How can a small protein grip a site where exposed backbone and hydrophobic side chains lie among charged residues? That is the problem posed by GTP cyclohydrolase 1 from Xanthomonas euvesicatoria pv. vesicatoria. All structures and outcomes here are computed predictions, plausible but unmeasured.

Target sequence: MSQSNQPDSSVTQTQAEEAVRTLLRWAGEDPTREGLLDTPRRVAEAYGDWFSGYREEPREYLERTFEEVAGYDELIVLRDISYESHCEHHMAPIIGKVHVGYLPRGKVVGISKLARVVESYARRFQVQEKMTAQIAQCIQDVLQPLGVGVVVEGAHECMTTRGIHKRGVSMVTSKMLGTFREDARTRAEFLQFIEVGGKR

Starting minibinder: EDGITIFQVPNDFTKEERLQIAEDLMEQLSRDYPGDIEYVIALVKDNGEALKVSFTKINGVITVLSIEEIQVKHPDDLIADFDSQ

Predicted starting complex, target first:
């Protein structure tokens, strides 16, 4: 009995494992050697965790709000959210940090829910610019805040997909919506909280 | 679609290497976003020397609007100033 844990349920774990063996042989390895015997299974199973975001709807994490604090109108920031993703161009790992801020307009969510939204978008094959925008737009659409800011840092020492072959390169992307885009004071306050690239 | 992408790079990167990164990203963004875009790519050395490339893609045509050399204290200064366009 074959099972699939993908949005396309036609692919079985056995098929995924054979694809890994094929890639090992293409790379010049012998998938039958002792150190690699379990590797196809371990990779196929790891994909379930690494790409679990495809089985989720991130908007759902934001749907339960705390209206009892509906008078709260100050900037909310969650910084230094660690993420792990994979670049869609060559399937290479991405490791970095996400910083999220929003200015509420009657809807506030638990801080852990923002982190879950980030993780859900990160656990996909991603383009960093698109992931940044997806997180910001998700918050905007569900919470309808006065504004949203999202900044994503990606470590480039492990990335080869942007024509970058040198170590020591990091990539920073941002998306500012509403008052974060329109009001330089709001944007500057958010940026002061998050300390992009370490010390200011 | 609009935005800014910042690459933080070591001080030993040349202007040519930074321009190549910008060119590669412009081509990749063009493929990743089939519609029109207006975008800034900044390549910032650890010492704050920044190369800022502004470009558009309109009806499939990429046009570089400016290439500016500036000095910044922190990469987020470029984010702070981006939405003033």
């Amino acid at each position: 009995m074959s099972q699939s844990n993908q949005p396309d349920s036609s692919v079985t774990q056995t098929q995924a494992e054979e694809a890994v063996r094929t890639l090992l042989r293409w790379a010049g390895e012998d998938p039958t050697r002792e150190g690699l015997l379990d590797t196809p299974r371990r990779v196929a199973e790891a994909y379930g965790d690494w790409f679990s975001g495809y089985r989720e709807e991130p908007r759902e994490y934001l749907e339960r709000t705390f209206e009892e604090v509906a008078g709260y109108d100050e900037l909310i920031v969650l910084r230094d959210i660690s993420y792990e993703s994979h670049c869609e161009h060559h399937m290479a790992p991405i490791i970095g940090k996400v910083h999220v801020g929003y200015l509420p307009r009657g809807k506030v969510v638990g801080i852990s829910k923002l982190a879950r939204v980030v993780e859900s978008y990160a656990r996909r094959f991603q383009v960093q610019e698109k992931m940044t925008a997806q997180i910001a737009q998700c918050i905007q659409d569900v919470l309808q805040p006065l504004g949203v800011g999202v900044v994503v840092e990606g470590a480039h020492e492990c990335m080869t997909t942007r024509g970058i072959h040198k170590r020591g390169v990091s990539m920073v992307t941002s998306k500012m919506l509403g008052t974060f885009r329109e009001d330089a004071r709001t944007r500057a306050e958010f940026l002061q909280f998050i300390e992009v690239g370490g010390k200011r | 679609e609009d935005g800014i992408t910042i690459f933080q790079v070591p001080n030993d990167f040349t202007k040519e290497e930074r321009l190549q990164i910008a060119e590669d990203l412009m081509e990749q963004l063009s493929r990743d976003y089939p519609g029109d875009i207006e975008y800034v790519i900044a390549l910032v050395k650890d010492n704050g020397e920044a190369l800022k490339v502004s470009f558009t893609k309109i009806n499939g045509v990429i046009t570089v609007l400016s290439i500016e050399e500036i000095q910044v204290k922190h990469p987020d200064d470029l984010i702070a100033d981006f939405d003033s366009q």

The binder's first strand pairs with target Ser170 and Val172, and two helices add contacts. The binder has 85 residues; every higher residue number below belongs to the target. Each variant is compared with the parent sequence, the best design so far.

## Positions 76 and 83

Would changing aspartate 76 to leucine and aspartate 83 to glutamate be worthwhile?

Result: Yes, predicted binding improves, and both changes are kept. In the second helix, Leu76 trades a salt bridge with target Arg200 for packing against Ile194 and Glu195. The longer Glu83 reaches Met176 and Arg187 and pairs with Arg181. Either change could be responsible.

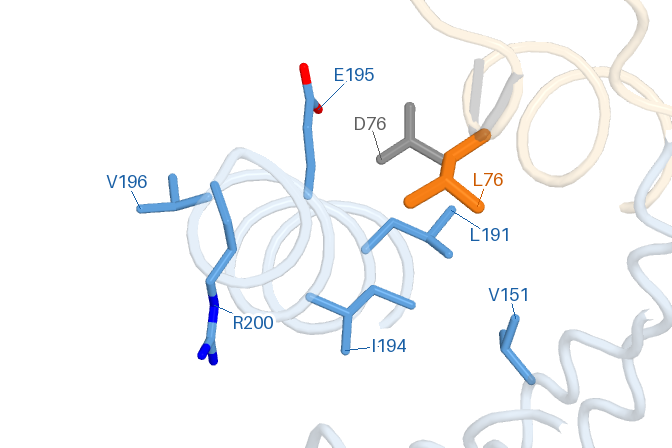
Aspartate 76 to leucine near target Ile194 and Arg200, with the old side chain gray, the new orange and target residues blue. Only one of the repeated predictions is pictured each time, with dashes for its possible hydrogen bonds; the text goes by what most predictions agree on, which may be fewer bonds.

## Positions 31 and 79

How does changing arginine 31 to glutamine and isoleucine 79 to tyrosine alter recognition?

Result: Predicted recognition worsens greatly. Gln31 removes a positive charge near target Arg162, but Tyr79 leaves Leu191 for Val172 and the Thr173 backbone, and binder Asp2 loses its salt bridge. The ring may fit poorly here.

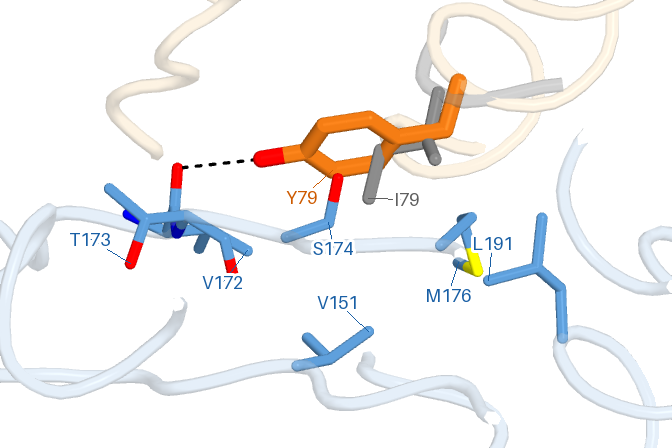
Isoleucine 79 to tyrosine, near target Val172, Thr173 and Leu191.

## Positions 28 and 32

True or false: changing glutamine 28 to glutamate and aspartate 32 to tyrosine weakens binding?

Result: True, predicted binding is much weaker. Both first-helix positions lose hydrogen bonds to target His89, which probably outweighs relieving the repulsion between Asp32 and target Glu88.

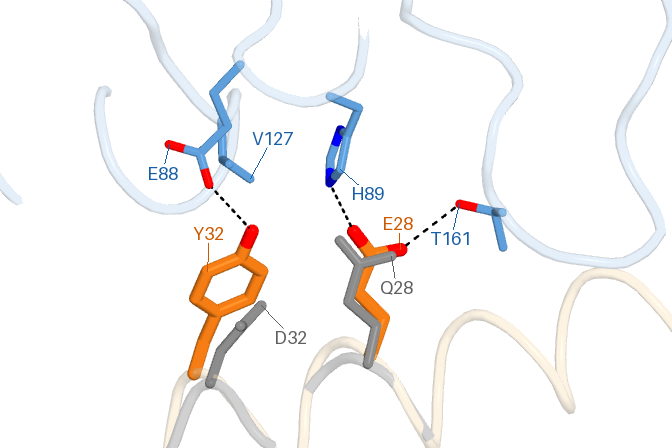
Glutamine 28 to glutamate and aspartate 32 to tyrosine near target His89 and Val127, with the old binder overlaid on the new pose.

## Positions 8 and 9

Does changing glutamine 8 to leucine and valine 9 to methionine destabilise the association?

Result: No, the modelled association becomes more stable, and both changes are kept. Leu8 preserves backbone pairing with target Ser170 and exchanges a side-chain hydrogen bond for added packing against Val196 and Arg200. Met9 only grazes the target, so leucine seems the likelier contributor, though it is not tested alone.

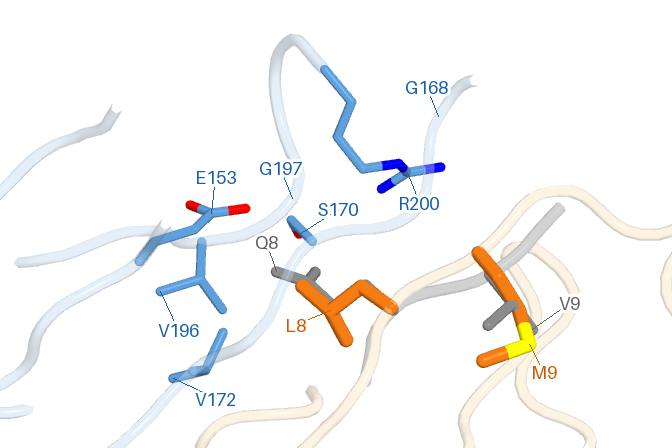
Glutamine 8 to leucine and valine 9 to methionine, near target Ser170, Val172 and Val196.

## Positions 6 and 32

Would changing isoleucine 6 to leucine and aspartate 32 to leucine help?

Result: Not especially; predicted binding barely changes. Leu6 adds packing against target Val172, while Leu32 gives up hydrogen bonds to His89 and Lys130. Gain and loss may cancel, and the parent sequence stays.

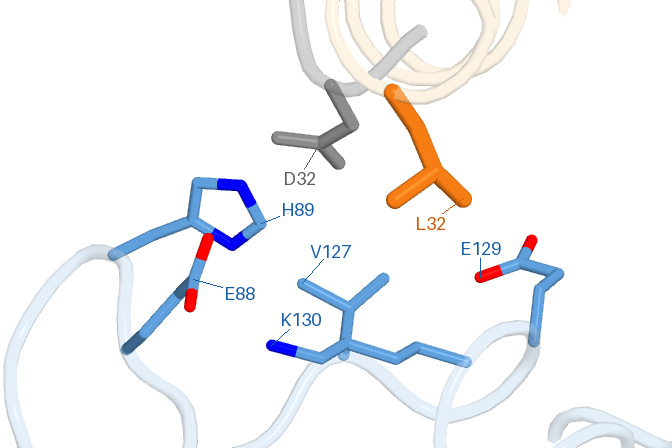
Aspartate 32 to leucine, near target His89, Val127 and Lys130.

## Positions 8 and 12

What does changing leucine 8 to aspartate and aspartate 12 to threonine do to recognition?

Result: Modelled recognition worsens. Thr12 retains the backbone hydrogen bond to target Lys166, but Asp8 loses the packing against Val172, Val196 and Arg200. A carboxylate probably suits those valines poorly.

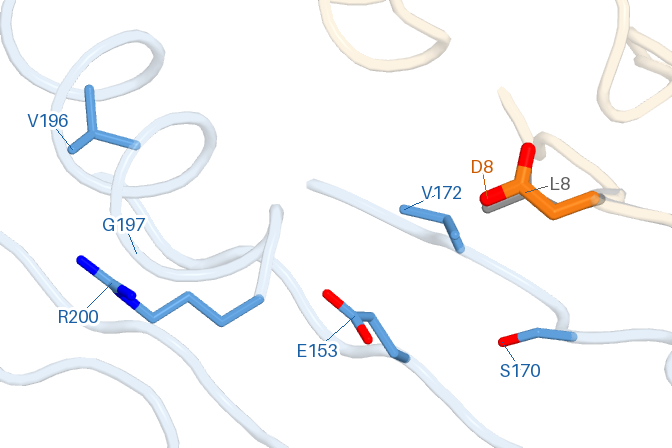
Leucine 8 to aspartate, near target Glu153, Val172 and Val196.

## Positions 4 and 12

True or false: changing isoleucine 4 to glutamine and aspartate 12 to tyrosine weakens binding?

Result: True, predicted binding falls sharply. Gln4 stays peripheral, while Tyr12 lies against target Lys166 and bonds to the Arg167 backbone. Binder Leu8 and Asp46 lose contact with Arg200, but the contacts do not explain so large a fall.

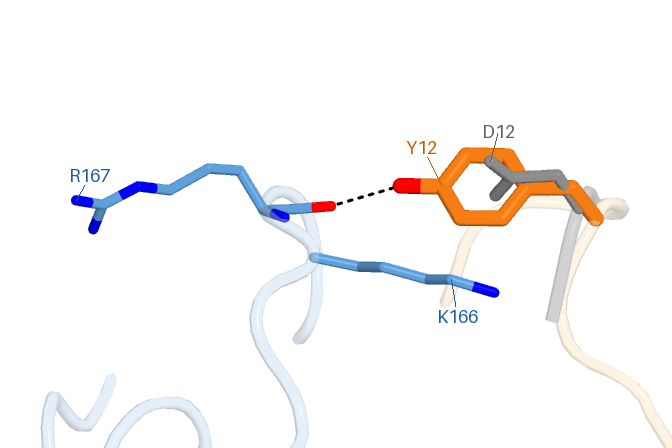
Aspartate 12 to tyrosine, beside target Lys166 and Arg167.

## Positions 6 and 13

Does changing isoleucine 6 to valine and phenylalanine 13 to isoleucine make the complex less stable?

Result: Yes, computed stability drops. Val6 preserves strand pairing, but Ile13 loses the ring's packing against target Lys166 and Val169, and binder Glu17 loses its salt bridge to Lys166. This loop position may need the ring's reach.

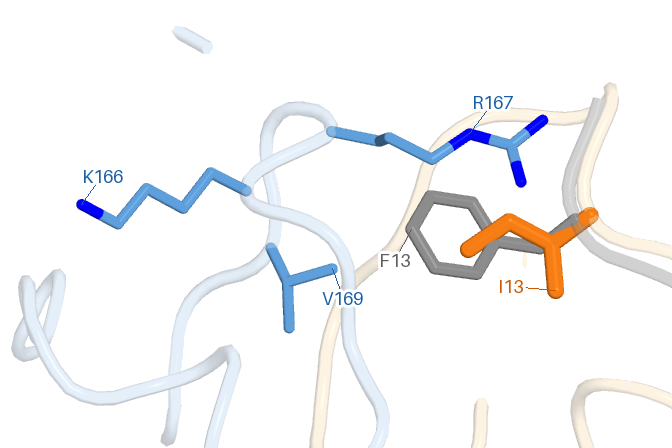
Phenylalanine 13 to isoleucine, near target Lys166 and Val169.

## Positions 9 and 32

Are the changes methionine 9 to glutamine and aspartate 32 to glutamine worth keeping?

Result: No, predicted binding declines steeply. Position 9 has little contact to lose, whereas Gln32 forfeits hydrogen bonds to target His89 and Lys130. The Leu32 variant tolerates similar losses, so this explanation is incomplete.

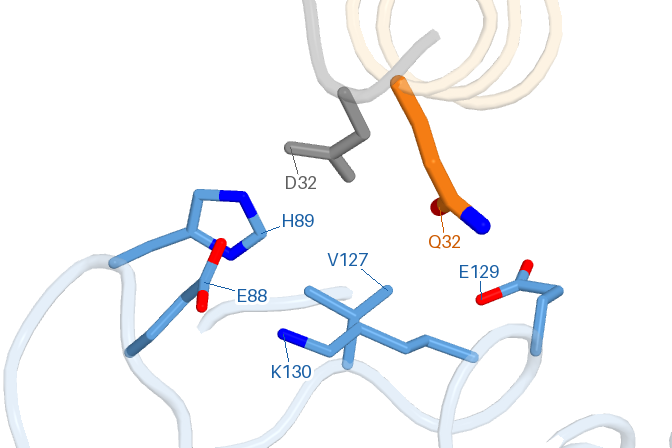
Aspartate 32 to glutamine, near target His89 and Lys130.

## Positions 13 and 24

How does changing phenylalanine 13 to glutamine and aspartate 24 to tryptophan affect recognition?

Result: Predicted recognition becomes far worse. Trp24 rests against target Arg162, but Gln13 makes no lasting contact and binder Asp12 loses its hydrogen bond to Lys166. Removing the Phe13 ring is again a plausible cause.

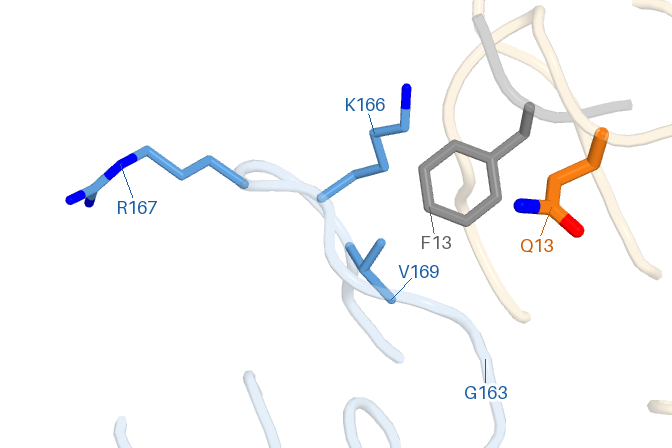
Phenylalanine 13 to glutamine, near target Lys166 and Val169.

## Positions 4 and 10

True or false: changing isoleucine 4 to leucine and proline 10 to glutamine weakens binding?

Result: True, weaker binding is expected. Leu4 remains marginal, while Gln10 loses proline's close fit against target Gly168. Proline's rigidity may also help shape the binder's loop.

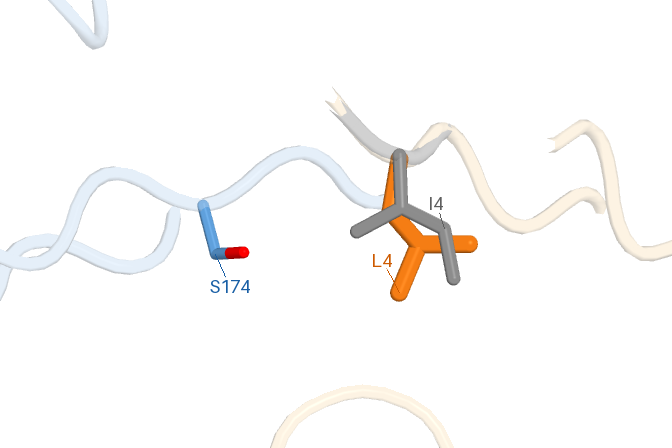
Isoleucine 4 to leucine, beside target Ser174.

## Positions 32 and 76

Does changing aspartate 32 to glycine and leucine 76 to serine destabilise the association?

Result: Yes, the modelled association is less stable. Gly32 loses its hold on the target, and small, polar Ser76 keeps Leu191 but no longer reaches Ile194 or Val196. Both losses may contribute.

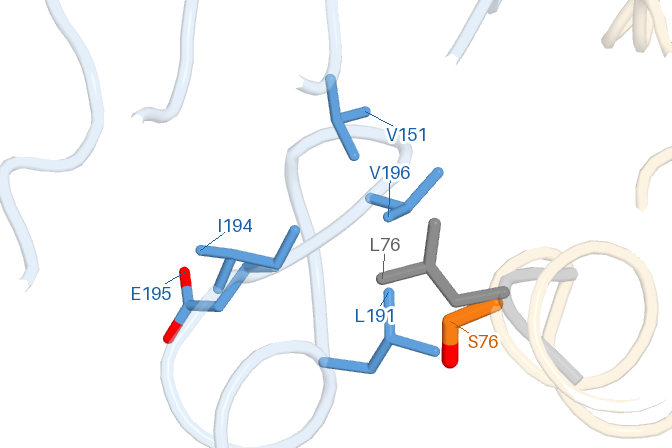
Leucine 76 to serine, near target Leu191, Ile194 and Val196.

## Positions 25 and 84

Would changing leucine 25 to lysine and serine 84 to alanine be worthwhile?

Result: Yes, predicted binding improves, and both changes are kept. Where leucine made only glancing contact, Lys25 in the first helix lies against target Met171 and forms a salt bridge with Glu129. Binder Thr5 also gains a hydrogen bond to Glu129. These gains may outweigh losing serine's bond to Arg187.

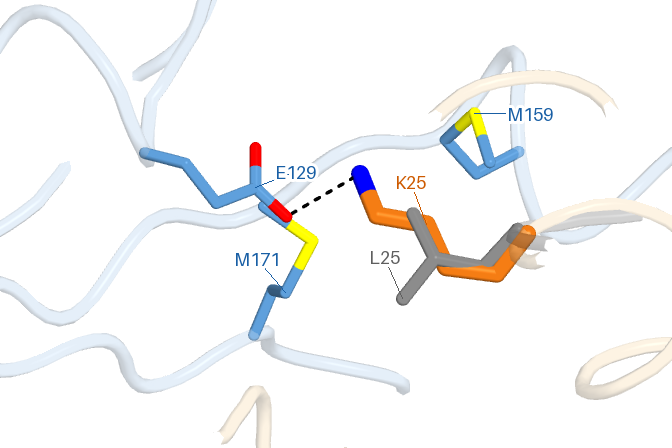
Leucine 25 to lysine, near target Glu129 and Met171.

## Positions 83 and 84

How does changing glutamate 83 to aspartate and alanine 84 to tyrosine alter recognition?

Result: Predicted recognition is essentially unchanged. The shorter Asp83 lets go of target Met176 and Arg187, while Tyr84 covers both, plus Arg181, apparently compensating. Neither change is kept.

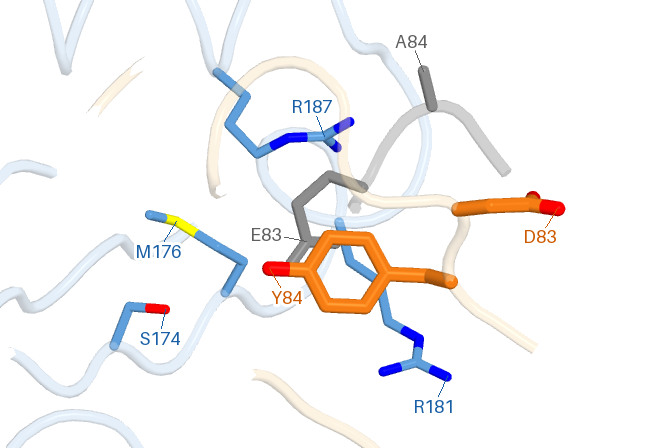
Glutamate 83 to aspartate and alanine 84 to tyrosine near target Met176 and Arg187, with the old binder overlaid on the new pose.

## Positions 79 and 83

True or false: changing isoleucine 79 to leucine and glutamate 83 to tyrosine weakens binding?

Result: False; predicted binding barely shifts. Leu79 adds contact with target Leu191, and Tyr83 adds Arg181 packing and hydrogen bonds to Ser174. Why these bring no benefit is unclear, and the parent sequence stays.

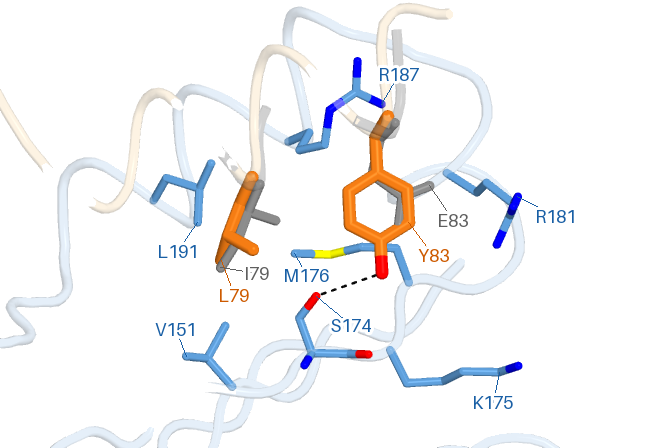
Isoleucine 79 to leucine and glutamate 83 to tyrosine, near target Ser174, Met176 and Leu191.

## Positions 5 and 17

Does changing threonine 5 to tryptophan and glutamate 17 to leucine make the complex less stable?

Result: Yes, computed stability falls greatly. Trp5 still lies against target Met171 and Thr173 but loses the hydrogen bond to Glu129. Leu17 loses both Ile164 packing and the Lys166 salt bridge. That loss, tryptophan's bulk or both may be responsible.

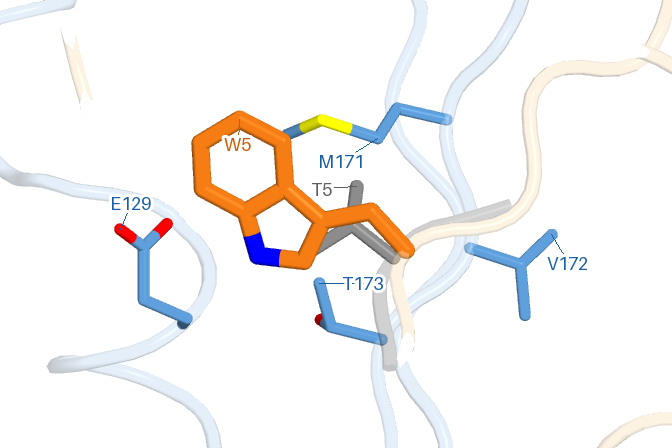
Threonine 5 to tryptophan, near target Glu129, Met171 and Thr173.

## Positions 5 and 25

Are the changes threonine 5 to isoleucine and lysine 25 to methionine worth keeping?

Result: Not especially; predicted binding hardly moves, and neither is kept. Both positions lose their polar bonds to target Glu129 but still touch Met171, suggesting that hydrophobic packing can substitute for those bonds.

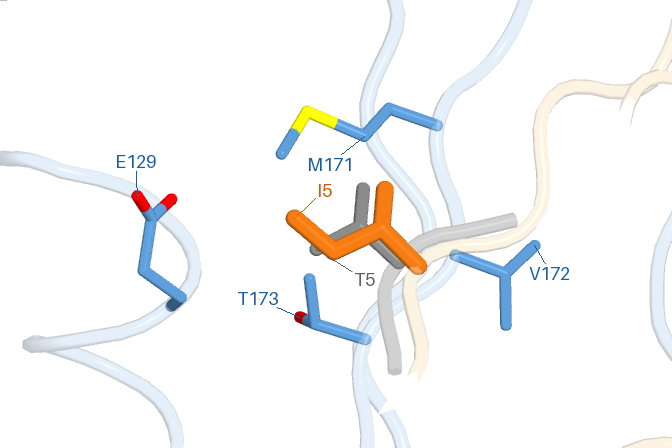
Threonine 5 to isoleucine, near target Glu129, Met171 and Thr173.

## Which design ranks highest?

The variant combining Leu8, Met9, Lys25, Leu76, Glu83 and Ala84 is predicted to bind far better than the start, with a confidently modelled interface.

Its sequence: EDGITIFLMPNDFTKEERLQIAEDKMEQLSRDYPGDIEYVIALVKDNGEALKVSFTKINGVITVLSIEEIQVKHPLDLIADFEAQ

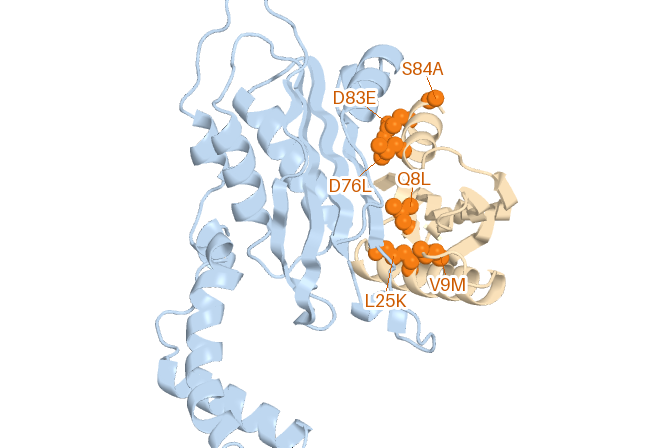
The whole final complex, with the target pale blue, the binder pale orange and side chains that differ from the start as orange spheres.

## What does this target want from a binder?

Because changes come in pairs, single-position preferences are inferences. The predictions favor a strand paired with target Ser170 and Val172 through binder positions 8 and 6, with leucine at 8 against the target's valines. They favor Pro10 and aromatic Phe13 in the following loop, Glu17 facing target Lys166, and a long side chain at 25, lysine or methionine, reaching Met171. Gln28 and Asp32 supply hydrogen bonds to target His89, although Leu32 is tolerated alongside Leu6.

In the second helix, the predictions favor aliphatic side chains at 76 and 79, and a residue at 83 or 84 long enough to cover target Met176 and Arg187. They disfavor variants with bulky rings at 5, 12, 32 or 79, aspartate at 8, serine at 76, or no ring at 13.